Designing an antibody Fv against a DUF551 domain-containing protein

The target is a DUF551 domain-containing protein from Alphaproteobacteria: MWQRASTAPFDRDLELAVIDADGEHALVFPCRHILNGWMNAMTRERLDVQPTHWRPWDERHQPLG

The starting Fv, with each chain numbered sequentially, is: VH: QVQLVQSGAEVKKPGSSVKVSCKASGYTFKLYIISWVRQAPGQGLEYLGYIIPLVSQANYNDKFKGRVTITADKSTSTAYMELSSLRSEDTAVYYCARNRLSSFSNGLDVWGQGTMVTVSS VL: DVVMTQSPLSLPVTLGQPASISCRSSQSLVDSRGNTYLYWFQQRPGQSPRRLIYKASTRSSGVPDRFSGSGSGTDFTLKISRVEAEDVGVYYCMQDLRSPATFGQGTKLEIK

Computed backbone of the complex, before any changes:
């Protein structure tokens, strides 16, 4: 289900995660692959994170409570 | 290991403001959400809001909108909650707690020790 | 806001006997993908709350297996199979599917 960040496409909204020894830390907003980095698709701000994995953004995502 | 350590107790007058700090250690701060919850003496728990430090995005319980400000400093791994226009009803223990940044919330898995804020004339 | 209603509010229990705490929400706590946003916390006297259960039935690390959570939709239960002296305290359910997150009123568990 999760794919390695190195395979992330540039043409769609992504769910990004950092998967480490503490588990899966998934970003709660749609993201984009950009030249030399990653961007919050909603705000268009560059993200200060090194994701390890991606998958297609699911439009059914719930906002944080 | 994983810890949230809060600032010390405060005594405040009505109409003033208080700012409580929450210093995180033992984990990657920016990959977690910090939430704030309070508990008036002898009462239950009440949610104030949260911050996502990675993007500096806060969300607030509308009951406190306009009076509460939640911020974070990634360089010091510290979150802050400021409550303004204090009233006697705001007397409570204030807790920070973390939630993993995840597609589906896992709830508040680590809590600070609490900060007593007393508002009296 | 989603109202979380606990019963009983006061629960005196004999050591070694089972205990059961109910939590009912005013709205379903299941999202469109089937995830459940119900949690149980324990607050021992003079201490911060501690998460016992998340996702309605998943025990947190370090929580004894005498604690179990069950339920779905709007009706949830926390069970303690054999109450021990260290279980004294107040138990809260919480939801965070709908903003703001809300807690039940608390159930005070005491040894009689």
């Amino acid at each position: 289900m999760w794919q390695r960040a190195s395979t992330a496409p540039f043409d769609r909204d992504l769910e990004l995660a950092v998967i480490d020894a503490d588990g899966e830390h998934a970003l709660v907003f749609p993201c984009r692959h950009i030249l030399n980095g990653w961007m919050n698709a909603m705000t268009r701000e560059r993200l200060d994170v090194q994701p390890t994995h991606w998958r297609p953004w699911d439009e059914r995502h719930q906002p944080l409570g | 290991q994983v810890q949230l350590v809060q600032s010390g107790a405060e005594v405040k007058k009505p109409g003033s403001s208080v700012k409580v700090s929450c210093k995180a250690s033992g984990y990657t701060f920016k990959l977690y959400i910090i939430s704030w919850v309070r508990q008036a003496p002898g009462q239950g728990l009440e949610y104030l809001g949260y911050i996502i430090p990675l993007v500096s995005q806060a969300n607030y319980n509308d009951k406190f909108k306009g009076r509460v400000t939640i911020t974070a400093d990634k360089s010091t791994s510290t979150a802050y909650m400021e409550l303004s226009s204090l009233r006697s009803e705001d007397t409570a223990v204030y807790y920070c707690a973390r939630n993993r940044l995840s597609s589906f919330s896992n709830g508040l898995d680590v809590w600070g020790q609490g900060t007593m804020v007393t508002v009296s004339s | 806001d989603v109202v979380m209603t606990q019963s009983p509010l006061s629960l005196p229990v004999t050591l070694g006997q089972p205990a059961s705490i109910s939590c009912r929400s005013s709205q379903s706590l299941v999202d469109s993908r089937g995830n459940t946003y119900l949690y149980w916390f324990q607050q021992r006297p003079g201490q911060s709350p501690r998460r016992l259960i998340y996702k309605a039935s998943t025990r947190s690390s370090g929580v004894p297996d005498r604690f179990s959570g069950s339920g779905s939709g709007t009706d949830f239960t926390l069970k303690i199979s054999r109450v021990e002296a260290e279980d004294v305290g107040v138990y809260y359910c919480m939801q965070d599917l709908r903003s703001p997150a809300t807690f039940g009123q608390g159930t005070k568990l005491e040894i009689k």

The structures and binding effects described here, however plausible, are computed predictions and have not been measured.

Trial 1. The variant with heavy-chain S56D and L101Y should bind the target far less tightly than the starting design, our first template. In CDR-H3, L101 lies against target L27 and V28 and forms a backbone hydrogen bond with target A26, whereas heavy-chain S56 has no lasting contact. The variant cannot be placed reliably on the target. Tyrosine may be too bulky for the leucine's site, but the new charge at position 56 could also matter.

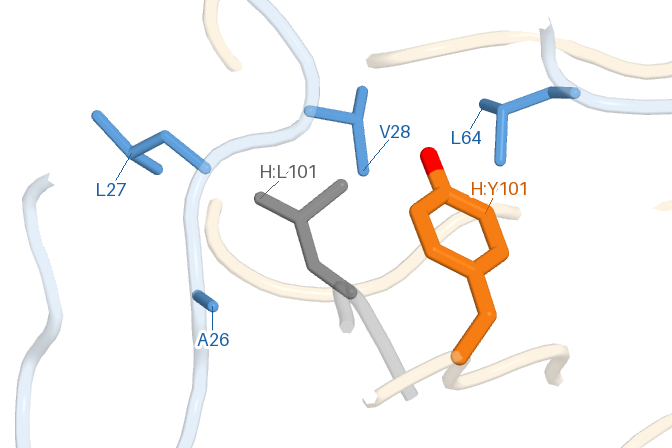
Heavy-chain L101Y is overlaid on the template's pose, with the old side chain gray, the new one orange and target A26, L27, V28 and L64 blue. Here and below, any dashes link polar atoms that lie close in one sampled model; only those that persist from model to model count as bonds in the text.

Trial 2. Heavy-chain I52Y with light-chain D96E produces much looser predicted binding than the template. Heavy-chain I52 rests against target L64, while light-chain D96 only grazes target G65. Both side chains grow, so crowding is possible, but the variant has no trustworthy bound structure to show which matters.

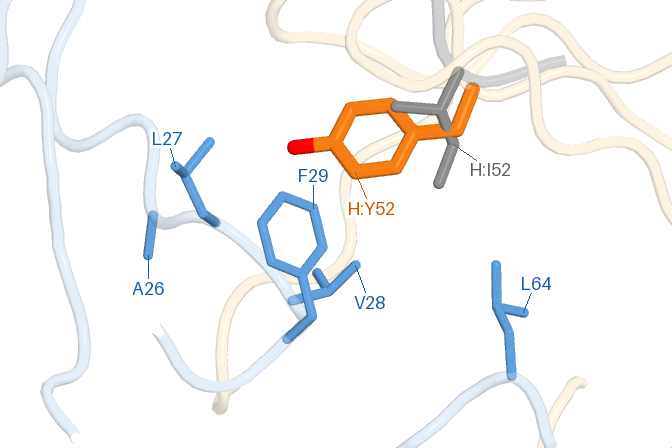
Heavy-chain I52Y is shown with target A26, L27, V28, F29 and L64.

Trial 3. After light-chain D96H, the interface is predicted to be less stable. This CDR-L3 mutation exchanges a small acid for a larger, mostly neutral ring. The aspartate's faint contact with target G65 does not explain the loss, and the variant's position on the target is uncertain.

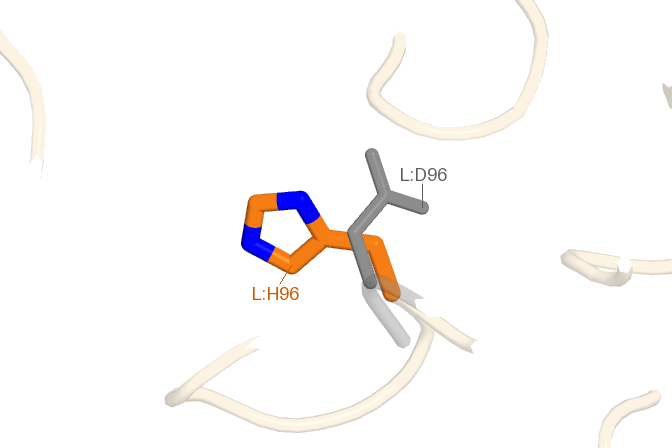
Light-chain D96H is shown with no target residue near enough to draw.

Trial 4. Heavy-chain R100T and S102A render the modelled binder less sticky toward the target. The long arginine lies against target H25 and hydrogen-bonds to the backbone of target E24; the short threonine does neither. Heavy-chain position 102 loses its backbone hydrogen bond with target A26, and heavy-chain I33 leaves target L64. CDR-H3 seems to loosen its hold on this target strand, though the two mutations' effects cannot be separated.

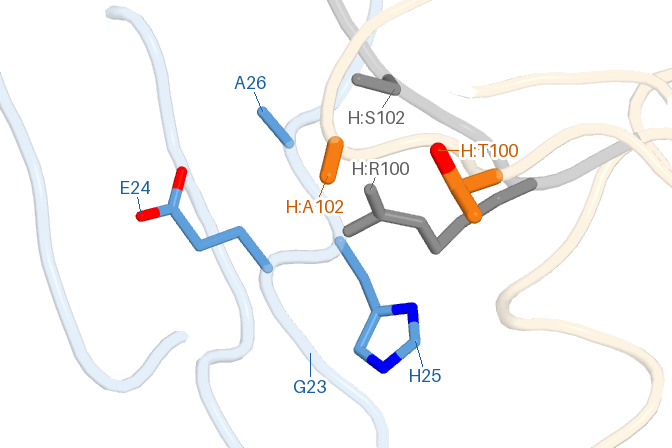
Heavy-chain R100T and S102A appear beside target G23, E24, H25 and A26.

Trial 5. The heavy-chain L31M variant is expected to bind less tightly than the template. In CDR-H1, L31 nestles against target V18 and H25. Methionine is also hydrophobic, so the branched shape of leucine may be what suits this site. That remains an inference, since the variant has no dependable bound arrangement.

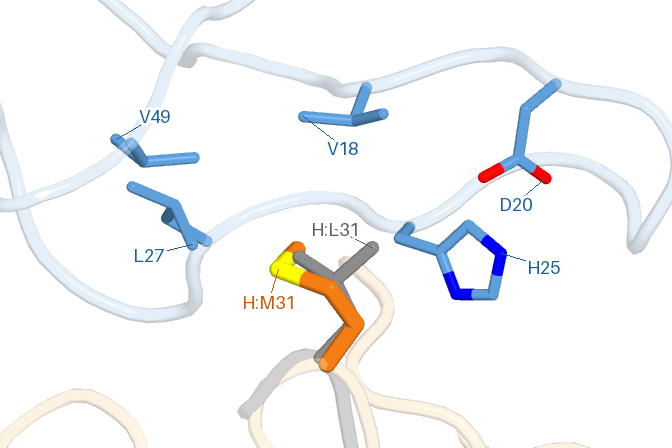
Heavy-chain L31M is shown among target V18, D20, H25, L27 and V49.

Trial 6. Heavy-chain L101M with L108I produces tighter predicted binding, and this variant becomes the template. M101 keeps the backbone hydrogen bond with target A26 and the packing against target L27 and V28. Heavy-chain position 108 has no persistent target contact before or after. Flexible methionine might fit the surface better, or isoleucine might support the loop, but the unchanged contacts do not explain the gain.

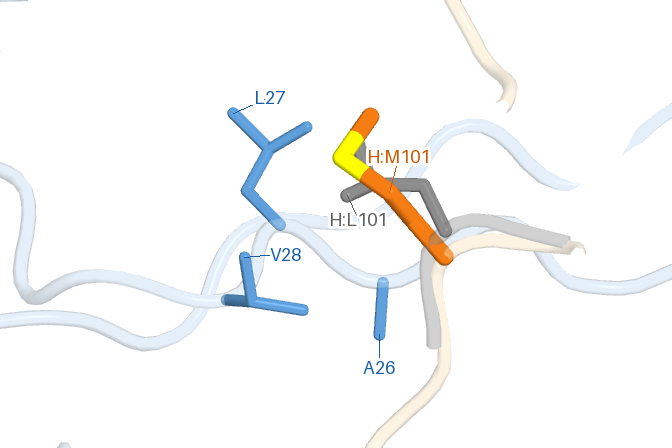
Heavy-chain L101M appears beside target A26, L27 and V28.

Trial 7. After light-chain S32V and D96H, the interface is predicted to be more stable, and both mutations enter the template. Where serine only brushes target R60 and Q62, valine gives a nonpolar surface that meets target R60 and H61. Light-chain position 96 trades a backbone hydrogen bond with target G65, present in the outgoing template, for packing against target L64. Elsewhere, heavy-chain S103 and F104 engage target E24 and light-chain R33 gains a salt bridge with target E15, while losses include the bond between heavy-chain S102 and target A26. Since D96H alone fares worse in trial 3, either valine supplies the benefit or histidine depends on its changed surroundings.

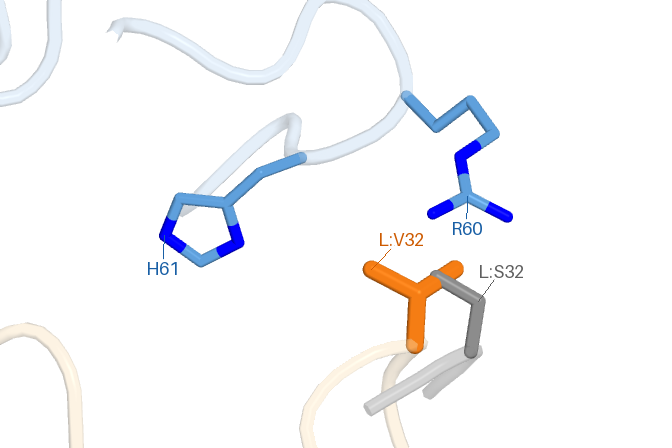
Light-chain S32V is shown with target R60 and H61, the old binder overlaid on the new pose.

Trial 8. Heavy-chain Y50I and light-chain L97Y render the modelled binder far less sticky. Isoleucine still touches target L64, but light-chain position 97 gives up its backbone hydrogen bond with target G65 and leans on target H61 instead. Heavy-chain S103 loses hydrogen bonds to target E24 and R55. New contacts, including those from heavy-chain I52 and N59 to target L64, apparently do not compensate. Either mutation could drive this rearrangement.

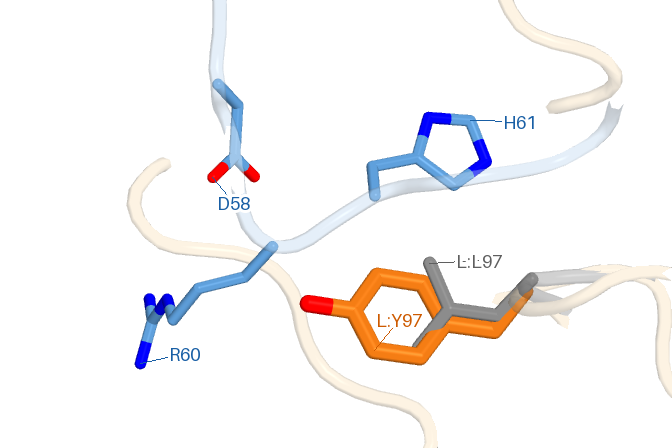
Light-chain L97Y is shown with target D58, R60 and H61, the old binder overlaid on the new pose.

Trial 9. The heavy-chain K30T variant is expected to bind less tightly than the template. The lysine forms a salt bridge with target D48 and hydrogen-bonds to its backbone, whereas threonine makes no lasting contact. This single mutation suggests that the acidic target loop favors a partner with both reach and positive charge.

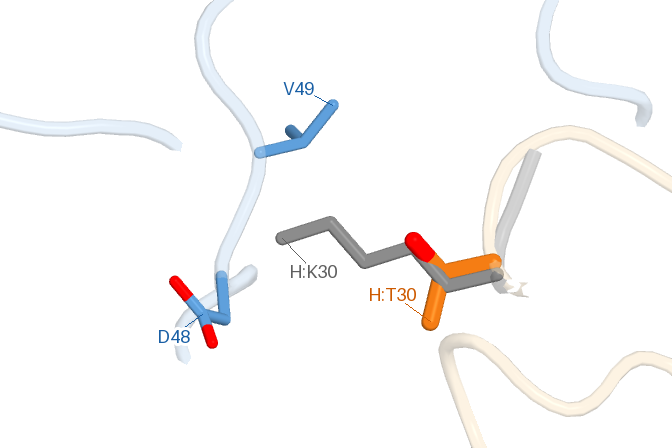
Heavy-chain K30T appears beside target D48 and V49.

Trial 10. Heavy-chain Q57R with N106Q produces looser predicted binding than the template. Position 57 merely shifts a glancing contact from target N40 to M42, and position 106 loses its light touch on target P63 and L64. The cost may be indirect, since heavy-chain R100 and F104 both let go of target E24, as though CDR-H3 has shifted.

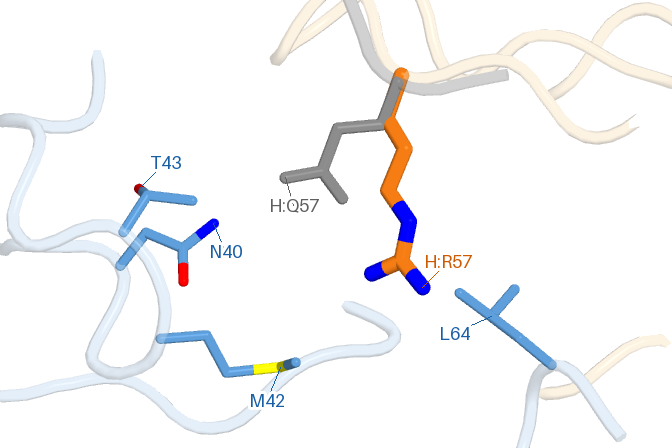
Heavy-chain Q57R is shown with target N40, M42, T43 and L64.

Trial 11. After heavy-chain M101L and light-chain H96I, the interface is predicted to be far less stable. Isoleucine keeps the contact with target L64, but leucine only skims target A26, L27 and V28, without the backbone hydrogen bond. Heavy-chain R100 and S103 also lose hydrogen bonds to target E24. Leucine sits well here in the starting design, so the trouble probably involves H96I or the other mutations now present.

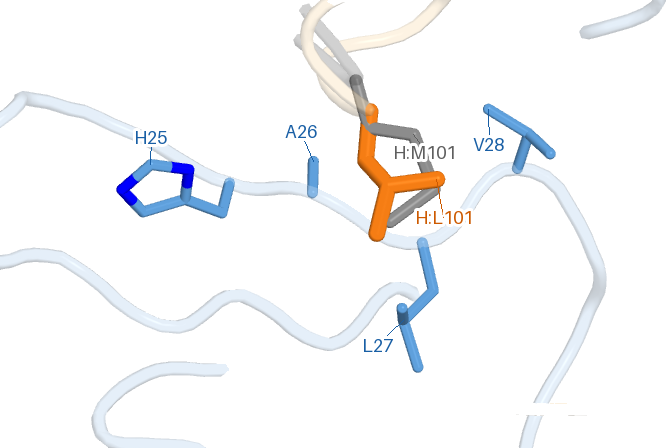
Heavy-chain M101L appears beside target H25, A26, L27 and V28.

Trial 12. Heavy-chain F104D renders the modelled binder stickier toward the target, and it joins the template. Phenylalanine lies against target E24, while aspartate has no consistent target contact. The contacts do not account for the gain, particularly as an acid near E24 could be repelled. One possibility is that aspartate turns toward water and lets the loop settle.

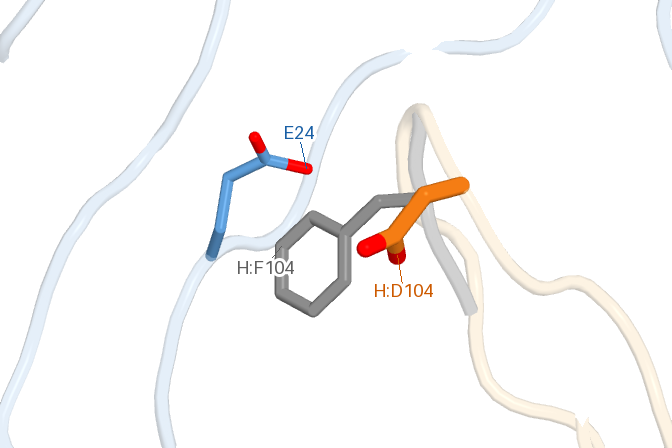
Heavy-chain F104D is shown with target E24.

Trial 13. The variant with heavy-chain S102P and N106F is expected to bind far less tightly than the template. Proline meets target V28, replacing serine's faint contacts with target E24 and A26, while phenylalanine loses asparagine's packing against target L64. Heavy-chain S103 also loses its backbone hydrogen bond to target E24. Proline restricts the backbone and lacks an amide hydrogen, so it may distort CDR-H3, although N106F could be just as costly.

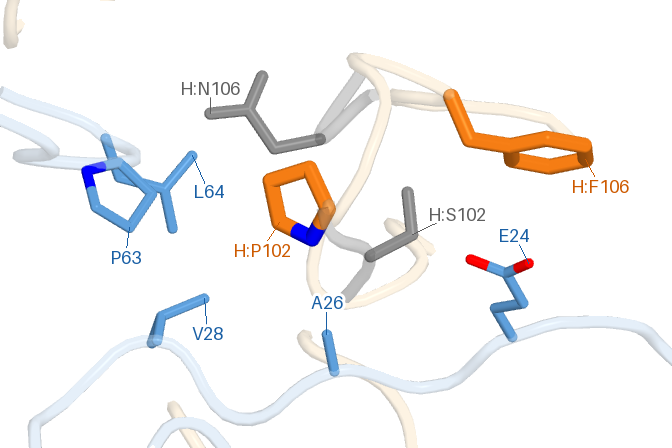
Heavy-chain S102P and N106F appear with target E24, A26, V28, P63 and L64.

Trial 14. Heavy-chain L54V with M101Y produces much looser predicted binding than the template. The shorter valine leaves target L27 and V49 for F29. Tyrosine touches target A26, V28 and P63 and hydrogen-bonds to target H61, but the backbone bond with A26 disappears. Neither position now packs against target L27. Tyrosine at 101 may be too large, although here, as in trial 1, a second mutation clouds the comparison.

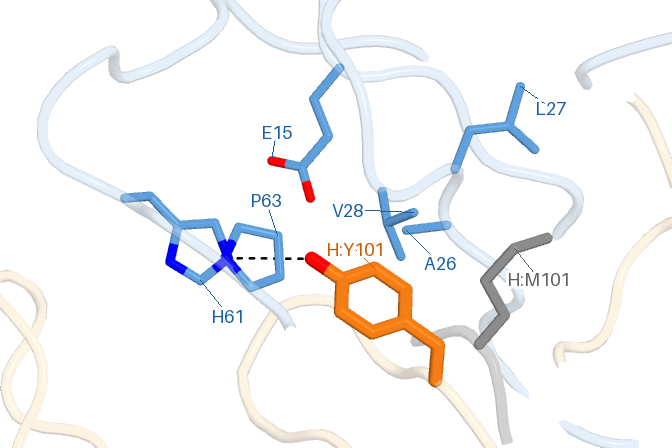
Heavy-chain M101Y is shown among target E15, A26, L27, V28, H61 and P63.

Trial 15. After heavy-chain Y50A, the interface is predicted to be far less stable. The CDR-H2 tyrosine offers a broad face to target L64, which alanine cannot reach. Light-chain S99 also loses its hydrogen bond to that residue's backbone. New hydrogen bonds from heavy-chain R100 and S102 to target D22 and E24, respectively, do not make up the difference, suggesting that enclosing L64 matters greatly.

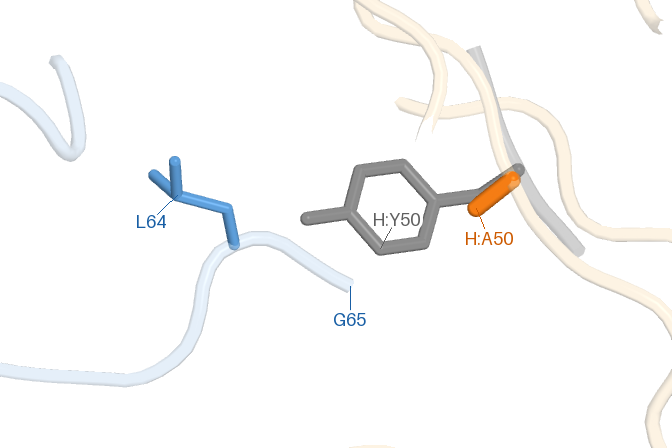
Heavy-chain Y50A appears beside target L64 and G65.

The best design overall is the template from trial 12, which is predicted to bind far better than the start. It carries heavy-chain L101M, F104D and L108I with light-chain S32V and D96H: VH: QVQLVQSGAEVKKPGSSVKVSCKASGYTFKLYIISWVRQAPGQGLEYLGYIIPLVSQANYNDKFKGRVTITADKSTSTAYMELSSLRSEDTAVYYCARNRMSSDSNGIDVWGQGTMVTVSS VL: DVVMTQSPLSLPVTLGQPASISCRSSQSLVDVRGNTYLYWFQQRPGQSPRRLIYKASTRSSGVPDRFSGSGSGTDFTLKISRVEAEDVGVYYCMQHLRSPATFGQGTKLEIK

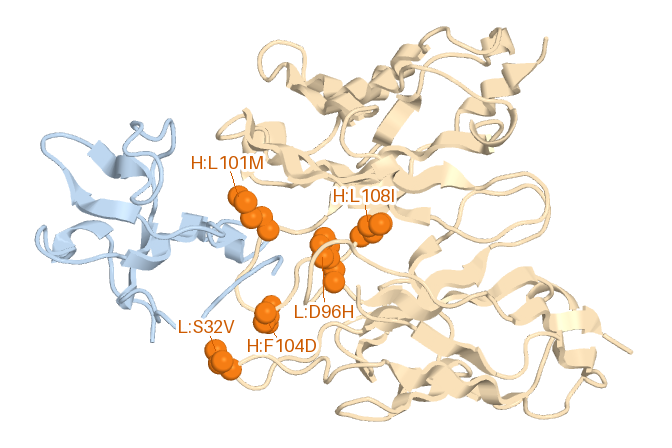
The whole final complex shows the target in pale blue, the binder in pale orange and the side chains that differ from the start as orange spheres.

The predictions favor a binder that holds both the target stretch from E24 to V28 and the target tail from R60 to G65. Along the first, they favor methionine at heavy-chain 101, pairing its backbone with target A26 and covering L27 and V28, with heavy-chain R100 and S103 hydrogen-bonding to target E24. Nearby, they favor leucines at heavy-chain 31 and 54 and a long, positive side chain at heavy-chain 30 for target D48. At heavy-chain 104, aspartate is preferred to phenylalanine.

At the tail, the predictions favor surrounding target L64 with a large side chain at heavy-chain 50, as tyrosine provides, alongside heavy-chain N106 and light-chain H96 and S99. Light-chain L97 supplies a backbone bond to target G65, and nonpolar light-chain V32 meets target R60, though V32 and H96 are supported only as a pair. The predictions argue against shortening heavy-chain K30 or Y50 and against methionine at heavy-chain 31. Less certainly, because these mutations come in pairs, they also disfavor tyrosine at heavy-chain 101 or light-chain 97 and proline at heavy-chain 102.